Side-chain substitutions in a minibinder against dihydroneopterin aldolase

The target is 7,8-dihydroneopterin aldolase from Lentisphaerota.

Target sequence: MTDLATTSQPLEWDSITLAGLRCSAHIGCKPEERRLPQALLLTITIYLDTRPAANSDDLAQTVNYSHLSKAVIELVSQSQCQLIETLAAQVAEKCLTDYPPCQAVRVQINKPAGLPNAEGAILSIFRQRTTGKS

Starting binder sequence: SDGEDGVDESLYDEYLRRAKEQMPDISEDTFERLYQYARRARREARRRGERTMEAVFPQLNAIADEKGLSSRDFVRAQTILRVIQLVIEENQ

Structure prediction before any mutation:
């Protein structure tokens, strides 16, 4: 029996996750909703090849996640977005633009919701550098 | 009355009611506990001469670290801070 699924590749990237980053954001569709800040919880997963850093023991070869967390907190605090989708996209673009080792990123925003029997809703987006561009 | 934290305790039922509008599943016991943390955060900010919600957020964050609050409870406490602030503003 030939397993044709063997042509699919497993995930090739290692990852670093900033889990549950506590952010303060001015967000919402209405100006009155945006006037007072709201807590958002962001989980950011950076996908990269960690072998260069492991081989060199050099911080310059990886994503400095302390620097990233501070940059994200600041970006989010300055936001006046209506939609968490817009905010998440801005955070993802920041990761890809300012952190060259980052090849892809998943940004999750936990927006607490009044859903019965649930802890809330989580938006998850995935963005990556354009591969195959040559 | 407007204590050290600027919170009028006589409006407790209003704070609870409005918090449940945003967090329907919150129990009164959980609300009371997080409400006291929200008040402590406001008190700490005011002791430093700060009354803005932006200044209260770091104080609540410090309490969350100290008490080991879950991420869910941290967000709920911040929601309670917002409710308190909205009610204060509506009574001015």
């Amino acid at each position: 029996m030939t397993d044709l699924a063997t042509t699919s590749q497993p995930l090739e990237w290692d990852s670093i996750t900033l889990a549950g980053l506590r952010c303060s954001a001015h967000i919402g569709c209405k100006p009155e909703e945006r006037r007072l800040p709201q807590a958002l919880l962001l989980t950011i997963t950076i996908y990269l090849d960690t072998r260069p850093a492991a081989n060199s023991d050099d911080l310059a070869q990886t994503v400095n996640y302390s620097h990233l967390s501070k940059a994200v907190i600041e970006l989010v605090s300055q936001s006046q977005c209506q939609l968490i989708e817009t905010l998440a996209a801005q955070v993802a673009e920041k990761c890809l633009t300012d952190y060259p080792p980052c090849q892809a990123v998943r940004v999750q925003i936990n927006k607490p919701a009044g859903l019965p029997n649930a802890e809330g809703a989580i938006l998850s987006i995935f963005r990556q550098r354009t591969t195959g561009k040559s | 009355s407007d204590g050290e934290d600027g919170v009028d305790e006589s409006l407790y039922d209003e704070y609870l009611r409005r918090a449940k509008e945003q967090m329907p599943d919150i129990s009164e016991d959980t609300f009371e506990r997080l409400y006291q943390y929200a008040r402590r955060a406001r008190r700490e900010a005011r002791r430093r001469g700060e009354r803005t919600m932006e200044a209260v957020f770091p104080q609540l964050n410090a309490i969350a670290d100290e008490k080991g609050l879950s991420s869910r409870d941290f967000v709920r406490a911040q929601t309670i801070l917002r409710v308190i602030q909205l009610v204060i503003e509506e009574n001015q």

All structures here are computed, and each change in binding reflects a prediction of how well the interface forms, not a measurement.

The first mutant, Q78R, replaces a glutamine in the binder's fourth helix that rests against Ala39 on a target strand. We would expect it to bind far more weakly than the baseline, the best design so far, which at this point is the starting sequence. The model finds no reliable placement for the binder, so there are no new contacts to examine. A long, charged side chain may be hard to accommodate against a small nonpolar residue. Gln78 stays.

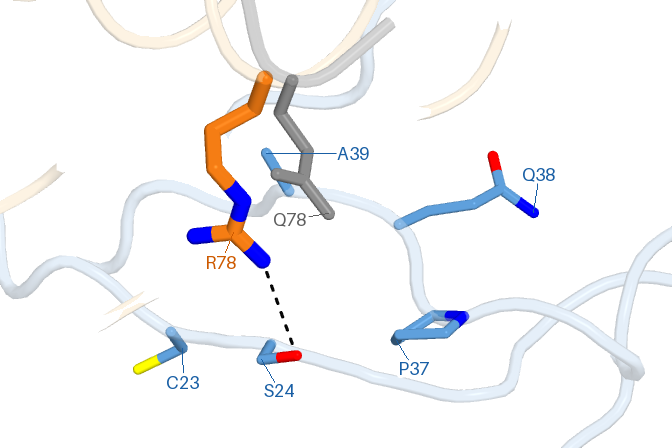
Q78R is shown near target Pro37, Gln38 and Ala39, with the old side chain in gray, the new one in orange and target residues in blue. Dashes in these pictures mark polar contacts in a single prediction; the text counts only contacts that most of the models share.

F74Y adds a hydroxyl to a ring in the same helix that lies against target Arg22. This form is predicted to perform worse than the baseline. Tyr74 still meets Arg22 and also reaches target Leu41, but the neighboring contacts shift: binder Phe57 trades target Cys23 for Pro37, and binder Asn61 now bonds to Arg22 through its backbone instead of its side chain. The hydroxyl may disturb the fit around the arginine, and Phe74 is retained.

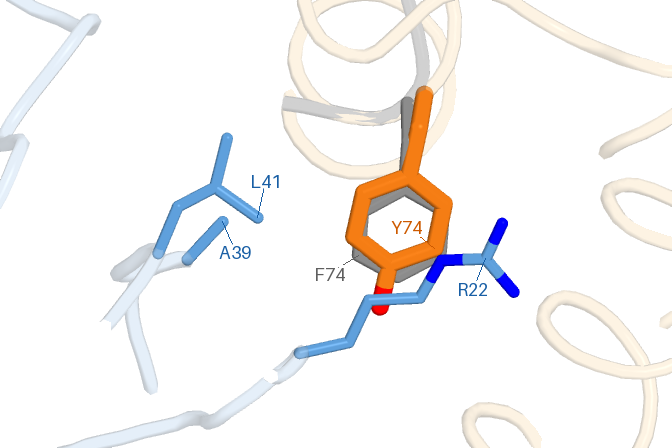
F74Y is shown with target Arg22, Ala39 and Leu41.

In the binder's third helix, F57T removes a ring that covers target Cys23 and Ser24. Under this substitution, the predicted affinity hardly moves. Thr57 keeps only the Ser24 contact, while binder Met53 and Arg82 pick up packing against target Leu36, and binder Asn61 bonds to the Arg22 backbone. These gains may offset the lost ring. With no net advantage, the baseline keeps Phe57.

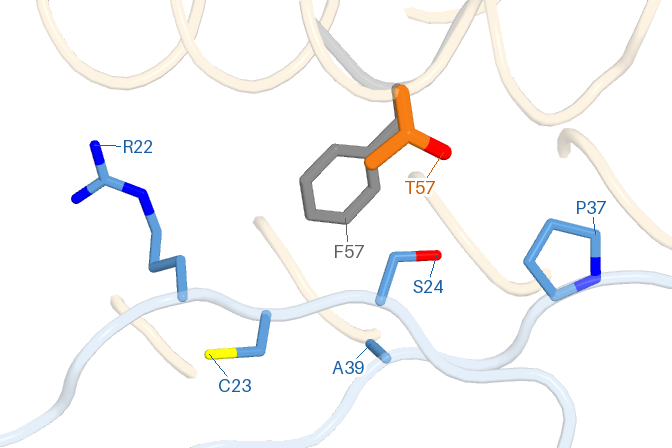
F57T is shown with target Cys23, Ser24 and nearby residues.

E54A, also in the third helix, shortens a glutamate that forms a hydrogen bond with His26 in a target loop. Modelled binding is essentially unaffected. Ala54 only grazes target Pro37, and binder Met53 gains a contact with target Leu36. The bond to His26 seems dispensable, perhaps because water can satisfy both partners about as well. The substitution is not carried forward.

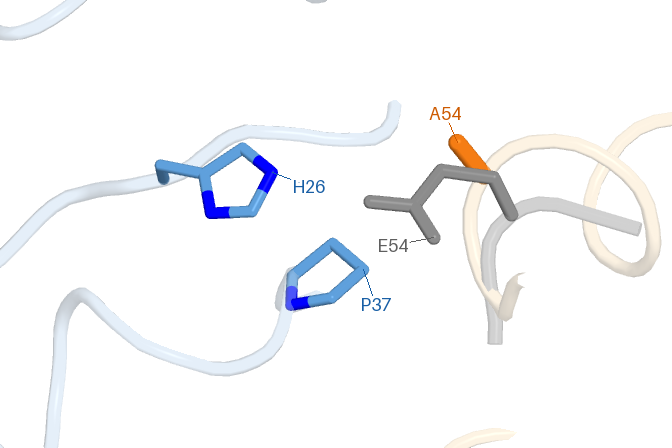
E54A is shown with target His26 and Pro37.

E89R reverses the charge of a residue near the binder's C-terminus that makes a salt bridge with Arg35 in a target helix. Against the target, this variant is predicted to do worse than the baseline. Arg89 still lies against Arg35, but two positive charges now sit close together. Replacing an attraction with a repulsion is the likely cost, and Glu89 stays.

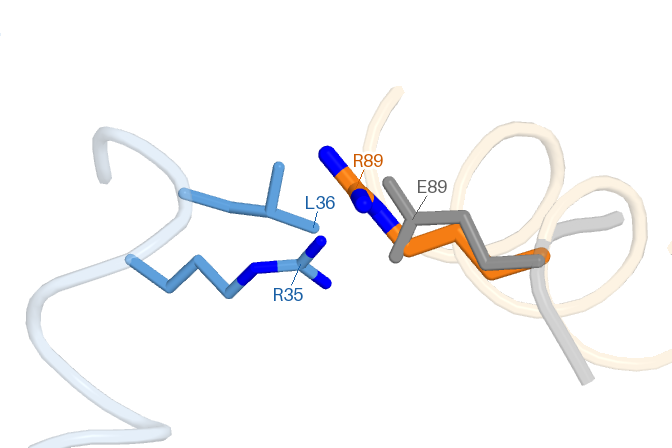
E89R is shown with target Arg35 and Leu36.

Q78W puts a tryptophan in place of the binder glutamine that touches target Ala39. For this mutant, we would expect stronger binding than the baseline's. Trp78 spreads across target Pro37, Gln38 and Ala39 and forms a hydrogen bond to the backbone of Pro37. An indole offers a broad nonpolar face together with an NH donor, which probably suits this patch better than the flexible, charged arginine tried earlier. Q78W becomes the baseline.

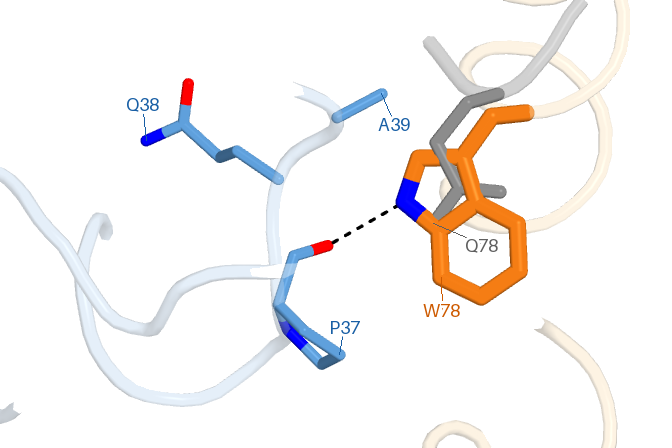
Q78W is shown with target Pro37, Gln38 and Ala39.

N61S shortens an asparagine in the binder's third helix that both leans on target Arg22 and hydrogen-bonds to it. This form is predicted to outperform the baseline. Ser61 makes two hydrogen bonds with the arginine, one through its side chain and one through its backbone. The smaller residue plausibly leaves Arg22 room to approach the helix while still offering it a polar partner. N61S joins Q78W in the baseline.

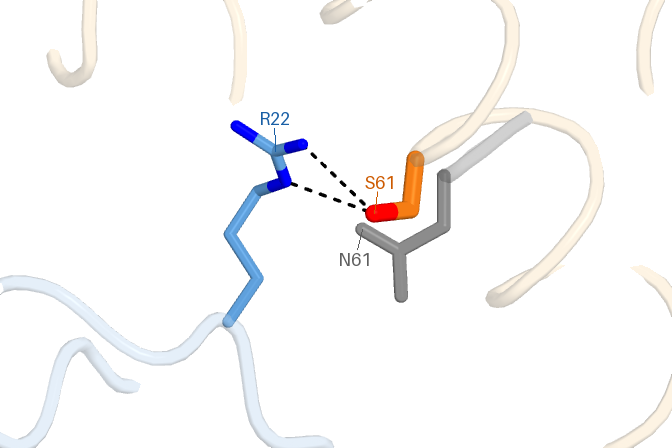
N61S is shown with target Arg22.

In this baseline, binder Phe57 contacts target Arg22, Cys23, Ser24 and Ala39, and F57K replaces it with lysine. The computed affinity falls sharply. Lys57 bonds to the Arg22 backbone and touches Arg22 and Cys23, but it loses Ser24 and Ala39. New contacts from binder Met53, Val75 and Trp78 do not compensate. A positive charge in a largely uncharged patch, close to an arginine, is probably unfavorable, and Phe57 remains.

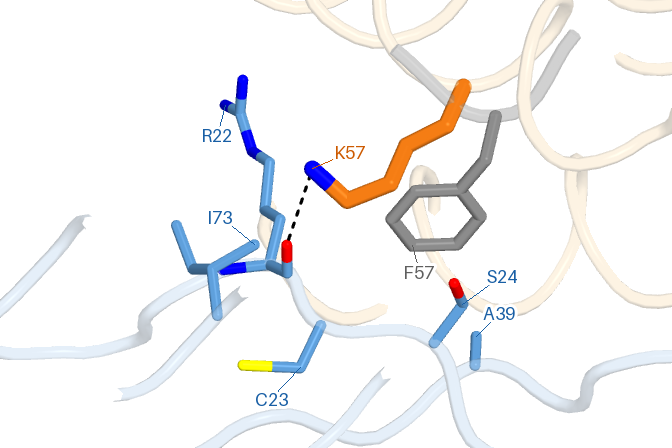
F57K is shown with target Arg22, Cys23, Ser24 and Ala39.

Q85W enlarges a glutamine in the binder's fourth helix that sits against Leu36 in a target loop. Predicted binding stays about where it was. Trp85 touches the same leucine and reaches no further target residue, although a few contacts appear elsewhere. Unlike the tryptophan at position 78, this one appears to find little extra surface to cover. Gln85 is kept.

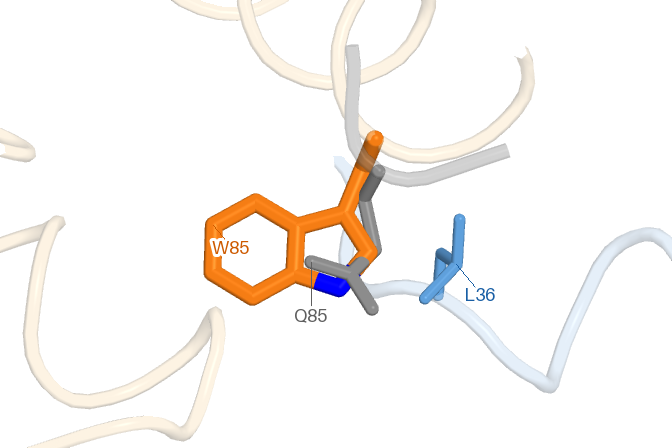
Q85W is shown with target Leu36.

S71Q lengthens a serine early in the binder's fourth helix that now only brushes target Leu41. This variant is expected to perform on a par with the baseline. Gln71 settles against Leu41 and forms hydrogen bonds with target Arg22 and the backbone of target Gly20. The new bonds bring no clear benefit, possibly because holding a long, flexible side chain in place has a cost of its own. The baseline is unchanged.

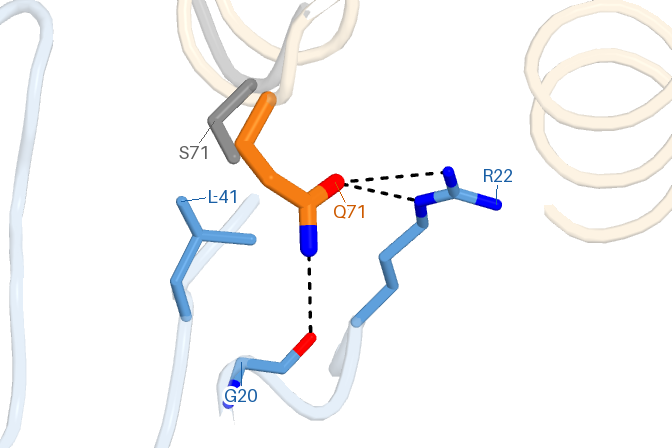
S71Q is shown with target Gly20, Arg22 and Leu41.

F57H exchanges the binder's phenyl ring, which spans target Arg22 to Ser24 and Ala39, for a smaller, polar ring. We would expect weaker binding than the baseline's. His57 keeps Cys23 and Ser24 and bonds to the Arg22 backbone, but it no longer reaches Ala39. As with lysine, that backbone bond does not seem to repay the lost nonpolar contact. Phe57 stays.

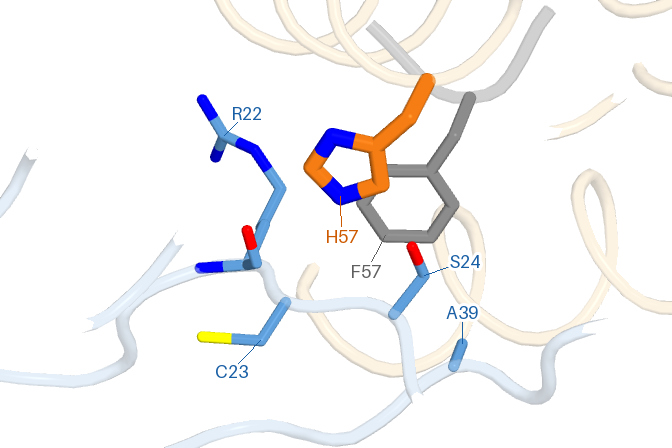
F57H is shown with target Arg22, Cys23, Ser24 and Ala39.

S71N places asparagine at the binder position where serine makes only light contact with target Leu41. This form is predicted to do better than the baseline. Asn71 bonds to the same target partners as glutamine did, Arg22 and the Gly20 backbone, and it packs against Arg22 as well as Leu41. With one methylene fewer, it may present its amide at a better distance and give up less freedom in doing so. S71N is added to the baseline.

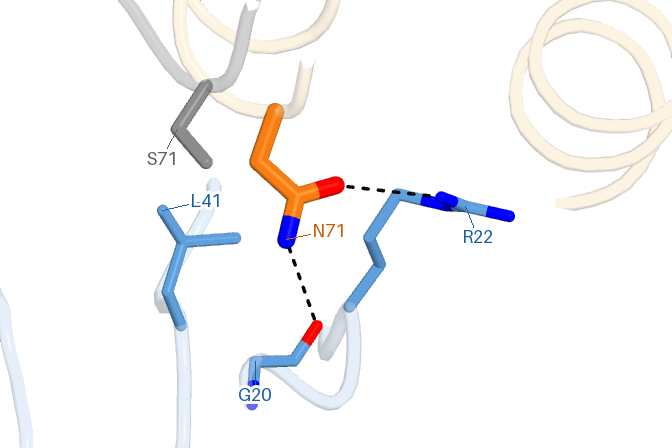
S71N is shown with target Gly20, Arg22 and Leu41.

F57A strips away the binder ring that lies over target Arg22, Cys23, Ser24 and Ala39, leaving a methyl group. The modelled affinity moves downward. Ala57 makes only glancing contact with Ser24, and binder Trp78 now touches that serine too. Lost packing is the likely cause. Threonine was tolerated here, but in the starting design, where the ring had fewer contacts to lose. The baseline retains Phe57.

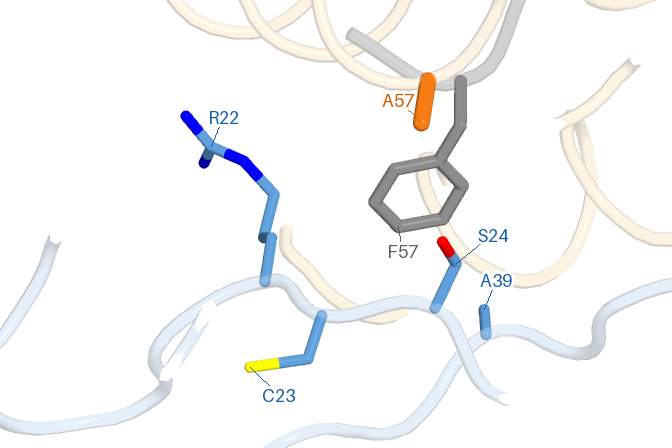
F57A is shown with target Arg22, Cys23, Ser24 and Ala39.

S61F puts a phenyl ring in place of the binder serine that makes two hydrogen bonds with target Arg22. Predicted binding suffers badly. Phe61 rests against the arginine, but both bonds are gone. So are the salt bridge from binder Asp65 to Arg22 and the contact between binder Phe57 and target Ala39. The ring probably crowds the arginine away from its polar partners, and Ser61 is kept.

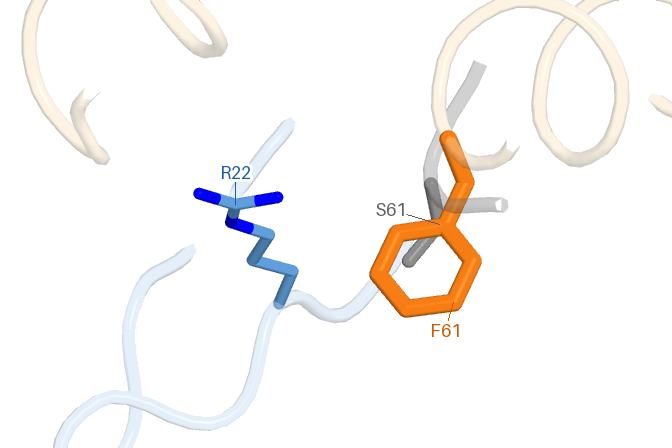
S61F is shown with target Arg22.

S61A removes only the hydroxyl from that same binder serine bonded to target Arg22. This variant is expected to perform worse than the baseline. Ala61 has scarcely any contact with the arginine and makes neither hydrogen bond. Small size alone therefore seems insufficient: serine likely succeeds by being both compact and able to hydrogen-bond. Ser61 again stays.

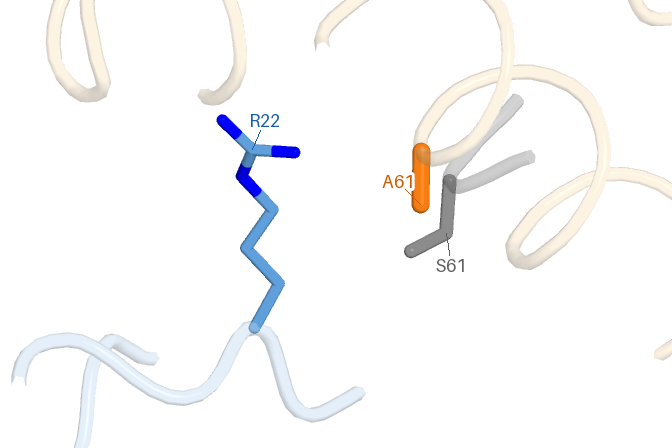
S61A is shown with target Arg22.

F74E introduces a negative charge where the binder's Phe74 lies against target Arg22. For this mutant, we would expect binding far weaker than the baseline's. No trustworthy arrangement of the complex emerges, so the cause cannot be read from contacts. A glutamate might in principle pair with the arginine, but this result and the tyrosine one suggest that the site prefers a wholly nonpolar ring. Phe74 remains.

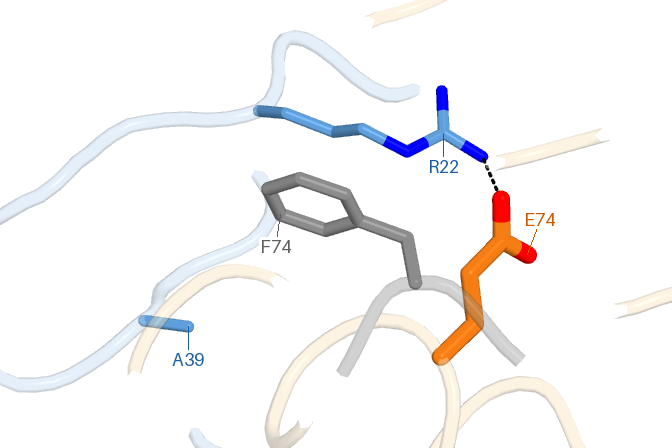
F74E is shown with target Arg22 and Ala39.

F57I substitutes a branched hydrophobic side chain for the binder ring that contacts target Arg22, Cys23, Ser24 and Ala39. This form is predicted to perform much worse than the baseline. Ile57 only skims target Ser24 and Pro37, which suggests that hydrophobicity cannot stand in for the ring's shape and reach. The contacts do not explain why isoleucine fares worse than alanine, or why threonine, also branched, was tolerated earlier. Phe57 is retained.

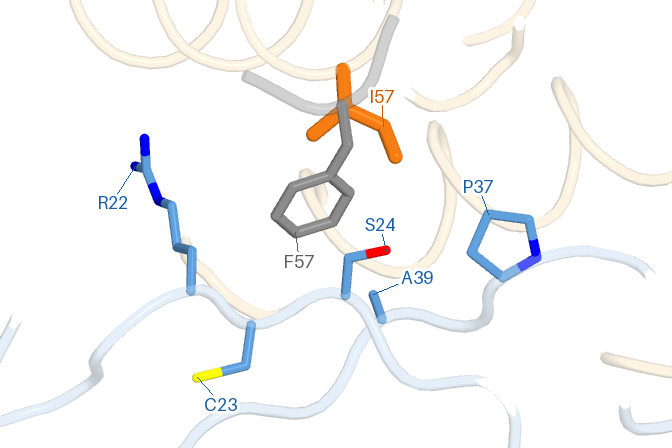
F57I is shown with target Arg22, Cys23, Ser24, Pro37 and Ala39.

R72Q removes the charge from an arginine in the binder's fourth helix that is only marginally in contact with Glu119 in a target loop. The computed affinity stays about the same. Gln72 is just as loosely associated with Glu119. The opposite charges were apparently not close enough to contribute much, and the baseline keeps Arg72.

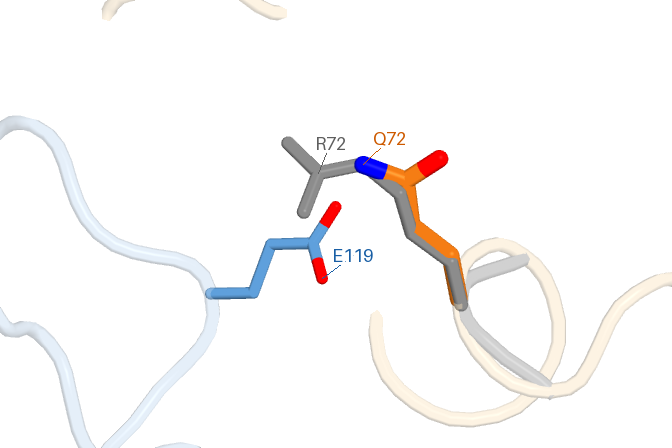
R72Q is shown with target Glu119.

V75E places a carboxylate where a valine in the binder's fourth helix nestles against target Leu41 and Pro112. Binding is predicted to weaken. Glu75 keeps Pro112 and reaches target Ala113, bonding to its backbone, but it leaves Leu41. Binder Arg72 gains a bond to the backbone of target Ala118, while binder Asn71 loses its bonds to target Gly20 and Arg22. The glutamate appears to favor the loop at the expense of more useful contacts on the strands, so Val75 stays.

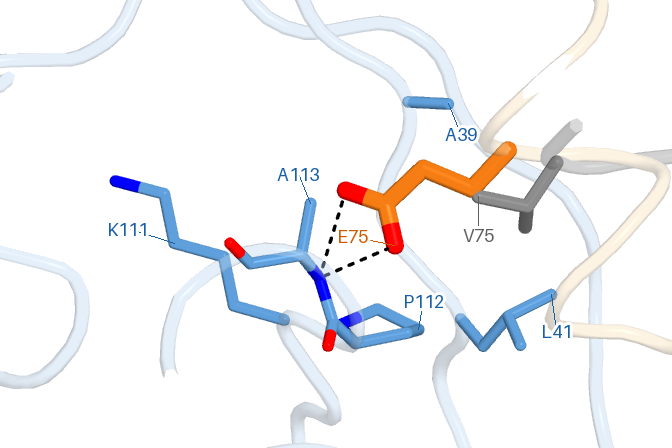
V75E is shown with target Leu41, Pro112, Ala113 and nearby residues.

The best design carries Q78W, N61S and S71N. It is predicted to bind far better than the starting sequence, and its interface is modelled with confidence.

Final binder sequence: SDGEDGVDESLYDEYLRRAKEQMPDISEDTFERLYQYARRARREARRRGERTMEAVFPQLSAIADEKGLSNRDFVRAWTILRVIQLVIEENQ

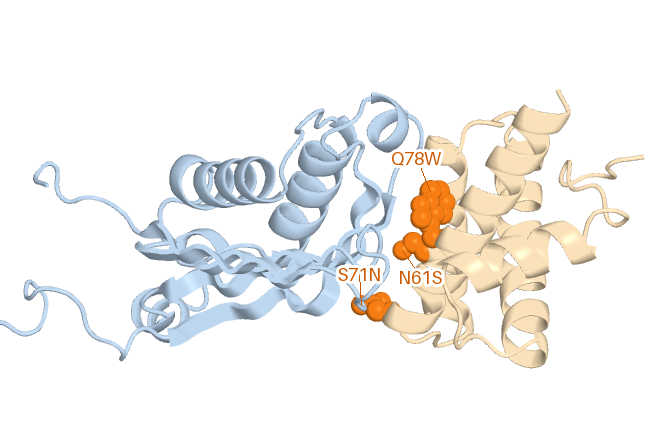
The final complex is shown with the target in pale blue, the binder in pale orange and the side chains that differ from the start as orange spheres.

The predictions favor a binder that surrounds target Arg22 with well-fitted partners: a small hydrogen-bonding serine at binder position 61, a short amide at 71, the salt bridge from Asp65, and phenylalanines at 57 and 74. Beside this cluster, they favor tryptophan at 78 to cover target Pro37 to Ala39, a nonpolar valine at 75 against target Leu41 and Pro112, and a negative charge at 89 facing target Arg35. Binder positions 54, 72 and 85 each tolerate the one substitution tried.

The changes to avoid, by these predictions, are positive charge at binder positions 57, 78 or 89, negative charge at 74 or 75, a hydroxyl on the ring at 74, and either a bulky ring or loss of the hydroxyl at 61. Once Trp78 and Ser61 are in place, every replacement tried for Phe57 is also disfavored. Extra hydrogen bonds are expected to help only when the side chain fits its site and preserves the packing around it.